# Redesigning a minibinder against a spider protein

The target was the lipid-binding serum glycoprotein N-terminal domain-containing protein of Araneus ventricosus.

Target sequence: MFYQALQGIGKLDPMVIGSLLDGKLQDATLQGFSTLRNDSNIDVYCQDEMVILNTLMSLSDVTFSCEWSQKLLLTFSGTVTAIVEDIQFQLGGTFNMDDGVVLDINVELTKLDGLNLGFSGLGPLNLVIKLIGNVVLDIFQHEISKKLETVLKSTLQSELSGFQMTF

Starting minibinder sequence: SEKEKVKKKIEELTKIAKEGKEDQISEEEFLKIVIQAKENGLTKEIFRLARALFKYAKNQEFKEELIKIVIITL

In silico complex, binder last:
């Protein structure tokens, strides 16, 4: 059940983001979801009608890539590659044992290490770095967690459909 | 058949759980029965057993360990 849900996350690779910053970033993709693993024992607690699950998860060598363009006097363009060597999350889950409903899935970033940026193209690279850096950082800090929460909740609820039918 | 033997074992364990006698259930044998249930398509029967353990088991730490086996293995 649980490990099948983690394996299902690998099917997100590559995740197509598309266009960002009103078209200044194009063909944005994110890759590395297939490296998802749990880094700790899975703690299970039972309280009232609830089962509470806690574990650490991590991703390795998560890569963002896109094309950039910036219009100044001329139009400049190139590529961006951003790699984070290690991203760690706290997974928390709660489900009701009376009806098998997944009440909550929370994925919270706890560690982000080894961010490396690579740029290509001609132009004012310091301006490109400032423009793009916050978008790239937000993707690693927030959007990955949100995506994991959504997909894990959907997958675990689907796997618990048989539990709801035991009435 | 193998499926019917596994089903009867799950029903036996469910009765033991409902009686609050979960200390008669070995973790090692419970893991084996969960694996056999998955292989024979008896997931509903295991969910019924898990609900009985959740509701009637008296030893909290052992209940949590058995439910953990279901979550991870099934």

Every structure and binding outcome described here was computed, and none was measured.

## 1. K44S, E64K and K68Y

The first variant combined K44S, E64K and K68Y, and was predicted to reduce binding sharply. In the starting design, which remained the parent sequence, Glu64 and Lys68 on helix 4 lay against the target's Val44–Cys46 strand and hydrogen-bonded to the target backbone at Cys46 and Ile42, respectively. Binder Lys44, on helix 3, hardly reached the target. The variant could not be placed reliably, perhaps because those strand contacts were disturbed, though no single change could be blamed.

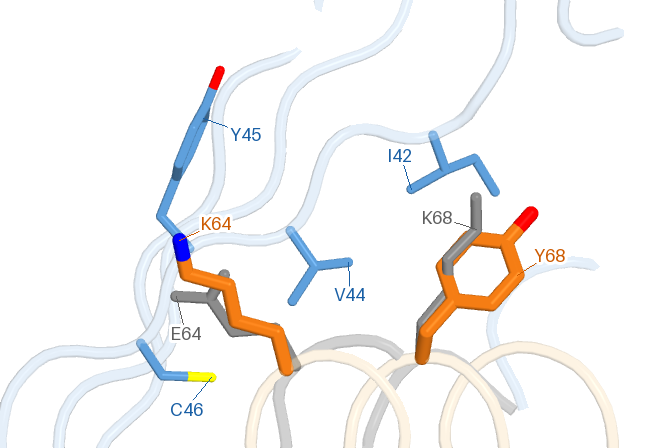
E64K and K68Y beside target Ile42, Val44, Tyr45 and Cys46, with old side chains in gray, new ones in orange and target residues in blue. The close-ups each come from a single predicted structure, whose polar contacts are dashed; only those that persist from model to model count as bonds in the text.

## 2. F54N

After F54N, the binder was expected to bind far more loosely. Its Phe54, on helix 3, had rested against target Cys46, Asp48, Glu49, Met50, Val51 and Met97. With asparagine there, no convincing complex emerged. A small polar amide was probably a poor partner for the patch's nonpolar side chains.

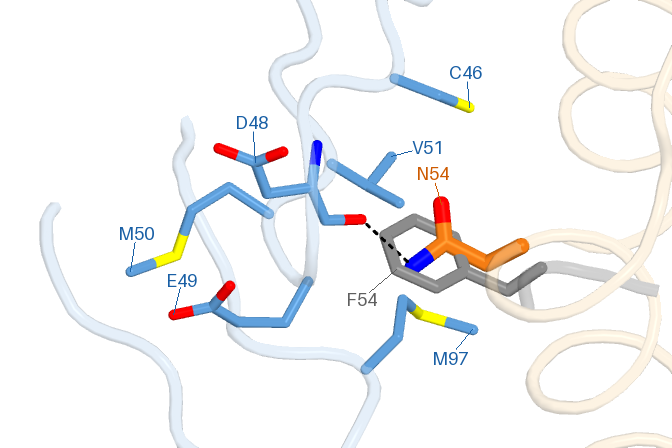
F54N beside target Cys46, Met50, Val51 and Met97.

## 3. F54M

The computed binding call for F54M was a gain. Binder Met54 kept the ring's contacts with target Cys46, Glu49, Val51 and Met97. Methionine is nonpolar but flexible, so it may have settled into the patch more comfortably. The contacts alone did not explain the gain, since several disappeared, including those from binder Ile71 to target Val44 and Phe95. This variant became the parent sequence.

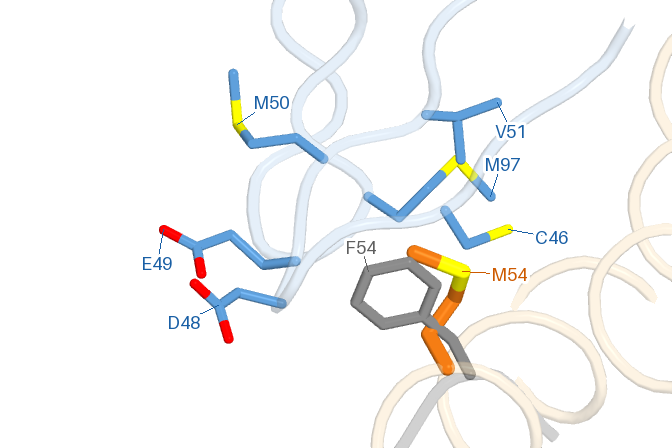
F54M among target Cys46, Glu49, Val51 and Met97.

## 4. R51L, E64W and I72V

For R51L, E64W and I72V together, predicted binding was much lower. In the parent sequence, Arg51 on helix 3 leaned on target Phe163 and hydrogen-bonded to target Thr166. Binder Glu64 held the strand, while binder Ile72 covered target Tyr3 and Ile42. Altering all three left no trustworthy binding mode, and their effects could not be separated.

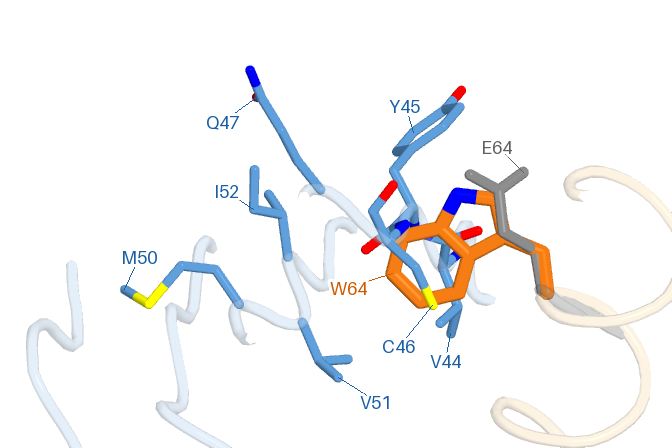
E64W near target Val44, Tyr45 and Cys46, with the variant laid onto the earlier design's pose.

## 5. K38F, E64D and T73K

With K38F, E64D and T73K, the modelled complex seemed much more loosely bound. The binder's shorter Asp64 kept the hydrogen bond to the target's Cys46 backbone but no longer packed against that residue. On binder helix 2, Phe38 lost the lysine's faint contact with target Gln4, while binder Lys73 only grazed target Met1, as threonine had. These small shifts did not clearly account for so large a loss.

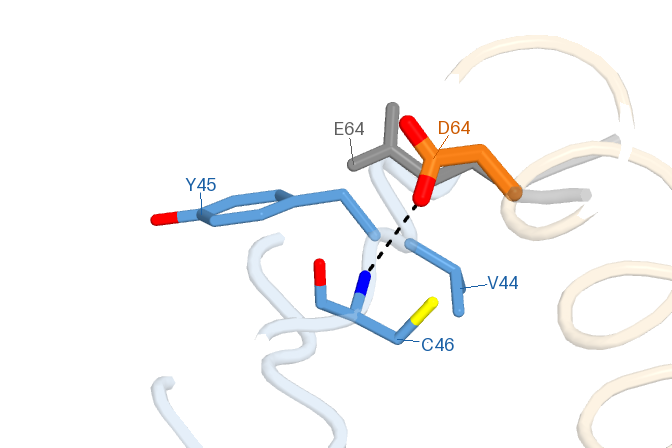
E64D alongside target Val44, Tyr45 and Cys46.

## 6. R51F

The R51F variant was predicted to perform far worse than the parent sequence. Binder Phe51 lay against target Asp98, giving up the arginine's packing with target Phe163 and its hydrogen bond to target Thr166. An uncharged ring that cannot donate a conventional hydrogen bond probably suited this partly polar, acidic spot poorly.

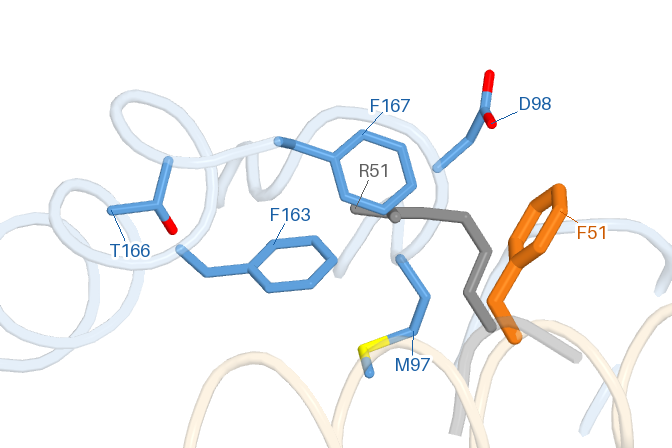
R51F near target Asp98, Phe163 and Thr166.

## 7. K38L

Next came K38L, predicted to reduce binding greatly. Binder Lys38 had only brushed target Gln4, and leucine made no lasting contact, although binder Phe47 now reached target Met97. The interface offered no real explanation. The lysine may have mattered through its charge or its role within the binder itself.

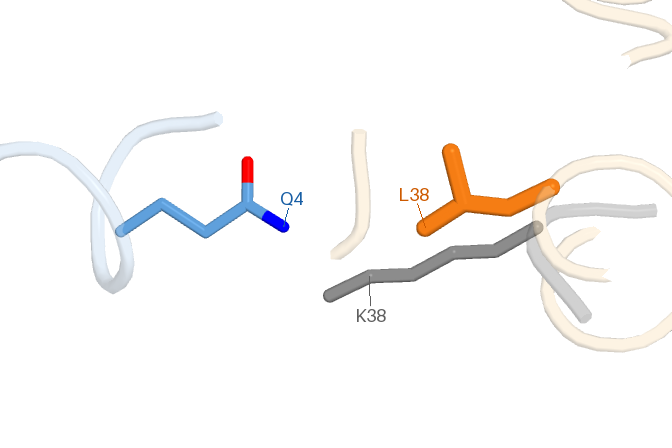
K38L and target Gln4.

## 8. K38A

After K38A, the binder was expected to bind more loosely. Alanine also lost touch with target Gln4. On binder helix 4, Ile71 gained packing with target Val44 but lost its backbone hydrogen bond to target Phe2, and Lys68 stopped packing against target Ile42. The penalty was milder than with leucine, hinting that a large nonpolar group here cost more than simply removing the charge.

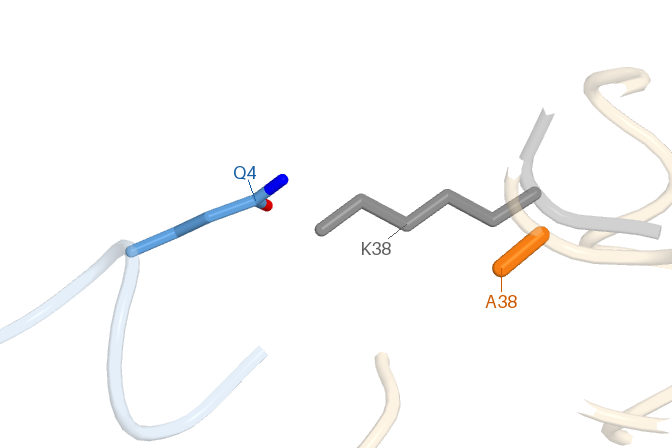
K38A and target Gln4.

## 9. F47E

The computed call for F47E was a large loss. Binder Phe47, on helix 3, had nestled against Leu160 and Phe163 of a target helix, and glutamate retained only the latter. Binder Arg51 also slipped off target Phe163. Placing a carboxylate against these nonpolar side chains probably carried a cost in shed water that nothing repaid.

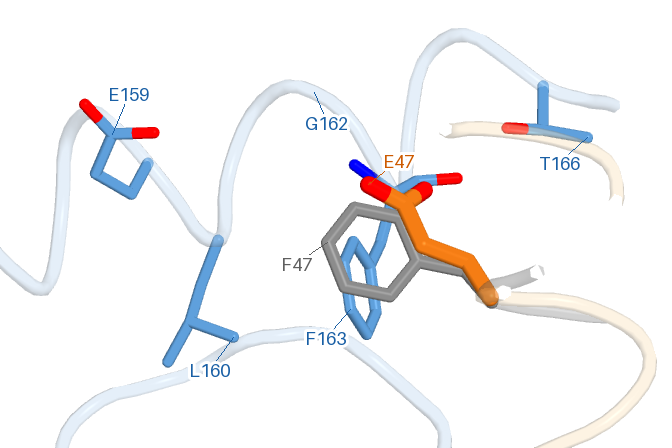
F47E beside target Glu159, Leu160 and Phe163.

## 10. M54N, E61S and I72E

For M54N, E61S and I72E, predicted binding was far lower. Binder Asn54 hydrogen-bonded to the target's Asp48 backbone and still met Met97, but abandoned Cys46, Glu49 and Val51. Binder Glu72 kept target Ile42 and lost target Tyr3, while position 61 had no stable contact before or after. Replacing two nonpolar interface residues with polar ones was the likeliest cause.

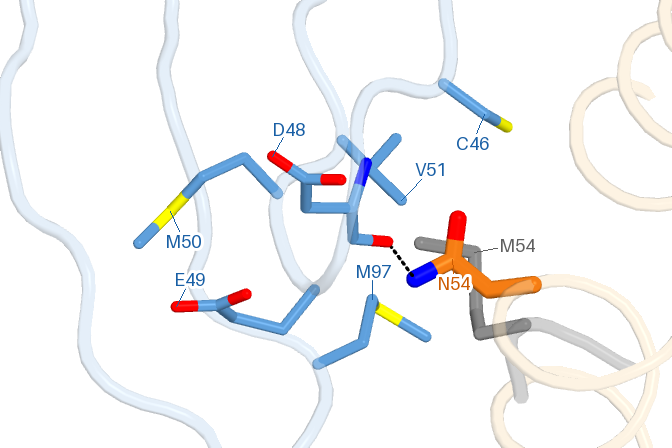
M54N near target Cys46, Asp48, Val51 and Met97.

## 11. I71Y

With I71Y, the modelled complex seemed far more loosely bound. Binder Ile71, on helix 4, had touched target Met1 and shared a backbone hydrogen bond with target Phe2. Tyrosine kept both and also reached target Val51, Phe95 and Met97, while binder Arg51 lost target Phe163. The added contacts made the result hard to explain, but the ring may have crowded the site or buried its hydroxyl without a partner.

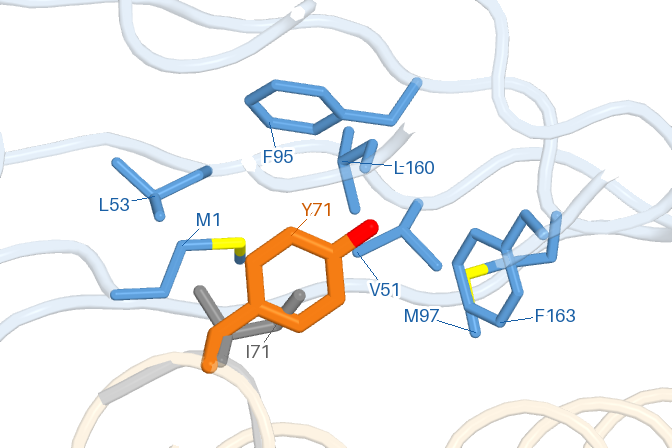
I71Y among target Met1, Val51, Phe95 and Met97.

## 12. R51A, M54L and Q60E

The variant carrying R51A, M54L and Q60E was predicted to perform worse than the parent sequence. Binder Leu54 met the same target residues as methionine had. However, binder Ala51 lost the arginine's contacts and merely skimmed target Met97 and Asp98, and binder Glu60 lost the glutamine's hydrogen bond to the target's Cys46 backbone. Those two changes looked the likelier culprits, though neither was isolated.

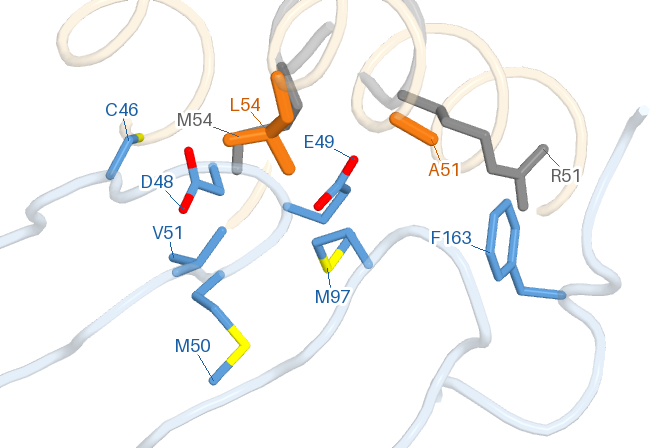
M54L and R51A near target Cys46, Val51, Met97 and Phe163.

## 13. R51L, K68F and I72Y

Taken together, R51L, K68F and I72Y were predicted to reduce binding severely, and no dependable complex was obtained. The changes removed the binder side chains that had hydrogen-bonded to target Thr166 and the target's Ile42 backbone, and enlarged the residue facing target Tyr3. Extra nonpolar bulk apparently did not replace those specific interactions.

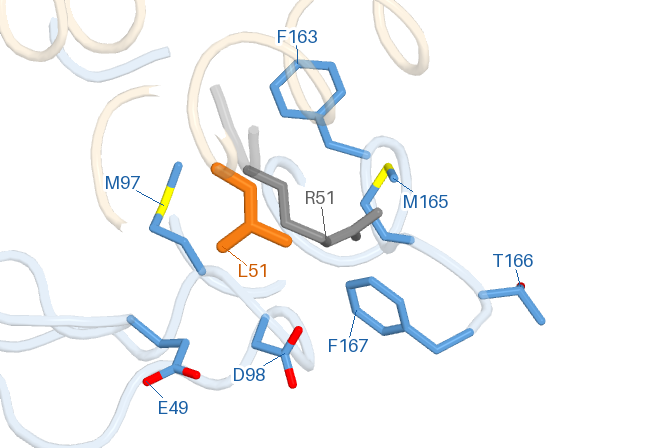
R51L near target Met97, Asp98, Phe163 and Thr166.

## 14. E64F, K68F and I72R

After E64F, K68F and I72R, the binder was expected to bind much more loosely, and its position on the target became uncertain. All three residues lay along one face of helix 4. The changes reversed its chemistry, putting rings where charged side chains had bonded to the target backbone and a charge where isoleucine had covered target Tyr3 and Ile42. Any of them could have contributed.

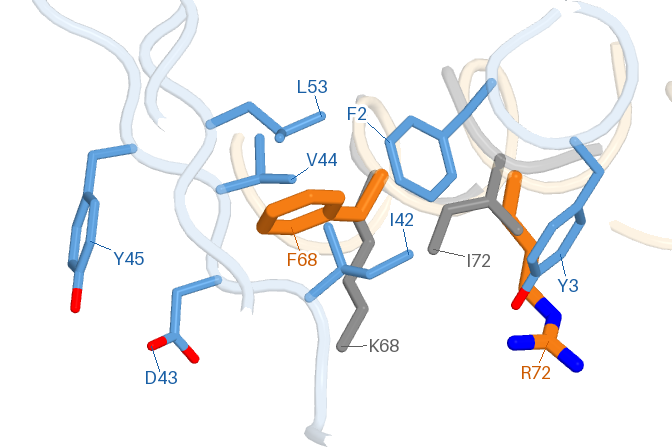
I72R and K68F near target Tyr3, Ile42 and Val44, with the variant laid onto the earlier design's pose.

## 15. M54Y

The computed call for M54Y was a heavy loss. Binder Tyr54 hydrogen-bonded to the backbone of target Asp48 and Glu49 and still touched target Met97, but lost methionine's contacts with target Cys46 and Val51. Asparagine had made a similar trade in variant 10. Both suggested that bonds to this loop were poor compensation for nonpolar packing on the strands.

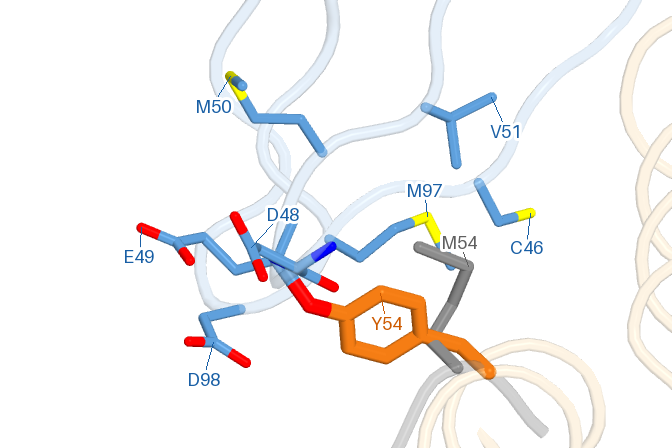
M54Y beside target Cys46, Asp48, Glu49, Val51 and Met97.

## 16. F47K

For F47K, predicted binding was lower. Binder Lys47 exchanged packing against target Leu160 and Phe163 for a hydrogen bond to the target's Glu159 backbone, and binder Lys68 gained one to target Asn41. Lysine cost less than glutamate had, perhaps because a positive charge sat better near that acidic target residue, but neither charge matched the ring.

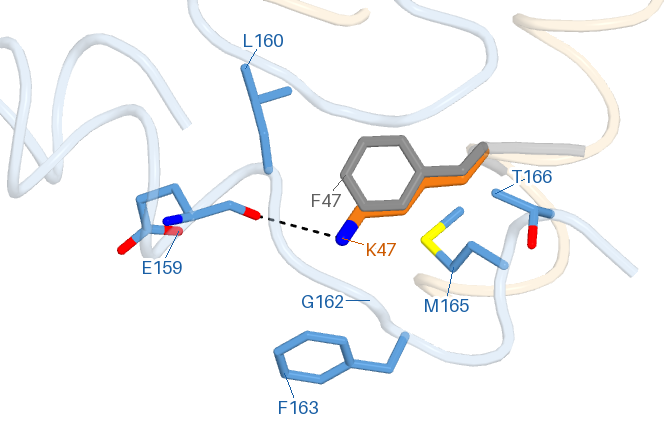
F47K beside target Glu159, Leu160 and Phe163.

## 17. F47W, A50G and R51K

With F47W, A50G and R51K, the modelled complex seemed more tightly bound. Binder Trp47 kept the target's Leu160 and Phe163 and extended to its Phe95 and Met97. Binder Lys51 left the arginine's partners, lying against target Met97 and Asp98 and hydrogen-bonding to the target's Asp98 backbone and Gln164. Binder Gly50, like alanine, scarcely met target Met97.

Elsewhere, binder Thr43 and Leu74 closed onto target Phe163, and binder Ile71 regained target Phe95 while losing its backbone bond to target Phe2. The broad indole plausibly bridged two nonpolar patches while lysine served the polar rim, but the credit belonged to the three changes jointly. All were carried into the new parent sequence.

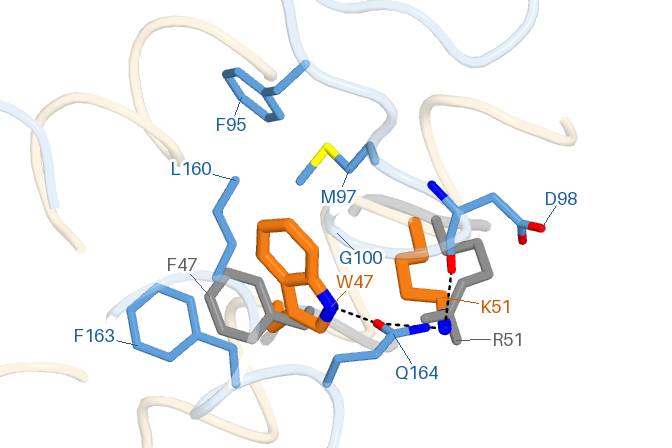
F47W and R51K among target Phe95, Met97, Asp98, Leu160, Phe163 and Gln164.

## 18. L74R

The L74R variant was predicted to perform worse than the parent sequence. Leu74, the binder's last residue, had rested on target Phe163 and shared a backbone hydrogen bond with target Met1. Arginine lost both and lay against target Tyr3 instead. Binder Ile71 recovered its bond to target Phe2, but binder Lys51 lost its bond to target Gln164. A charged terminal side chain probably suited the nonpolar surface less well.

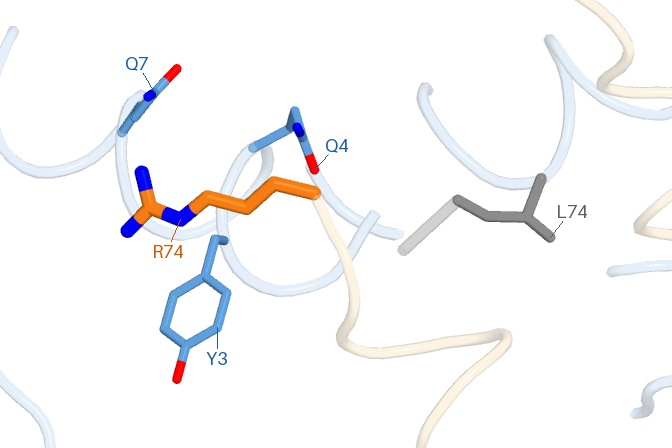
L74R near target Tyr3, Gln4 and Gln7, with the old binder laid onto the new pose.

## The final design

The best design was variant 17, which carried F47W, A50G, R51K and F54M. It was predicted to bind far better than the starting design, and its interface was modelled with confidence.

Final sequence: SEKEKVKKKIEELTKIAKEGKEDQISEEEFLKIVIQAKENGLTKEIWRLGKALMKYAKNQEFKEELIKIVIITL

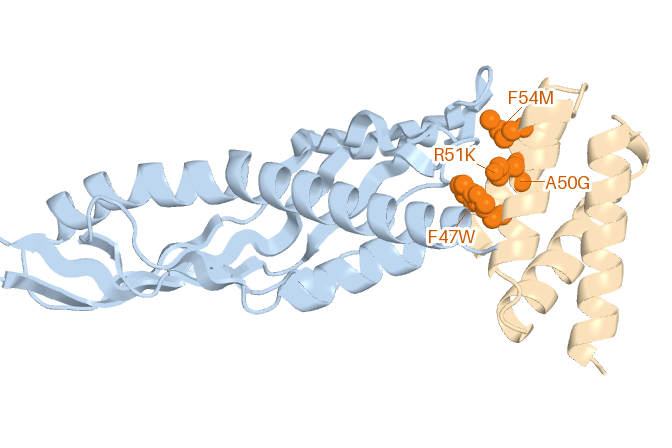
The whole final complex, with the target in pale blue, the binder in pale orange and side chains that differ from the start as orange spheres.

## What the target wants from a binder

On binder helix 3, the predictions favored an aromatic residue at 47 against target Leu160 and Phe163, and a flexible nonpolar methionine at 54 against target Cys46, Val51 and Met97. Position 51 did best with a long, positively charged hydrogen-bond donor. Trp47, Gly50 and Lys51 were supported only as a set.

On helix 4 and the tail, they favored keeping Gln60, Glu64 and Lys68 to bond with the target backbone at Cys46 and Ile42, followed by the binder's aliphatic Ile71, Ile72 and Leu74. Of these, only 71 and 74 were tested alone. Binder Lys38 was also worth retaining, for reasons its contacts did not reveal.

The predictions argued against charge at 47, arginine at 74, asparagine or tyrosine at 54, phenylalanine at 51 and tyrosine at 71. Extra contacts or hydrogen bonds did not by themselves improve predicted binding, least of all when they displaced nonpolar packing.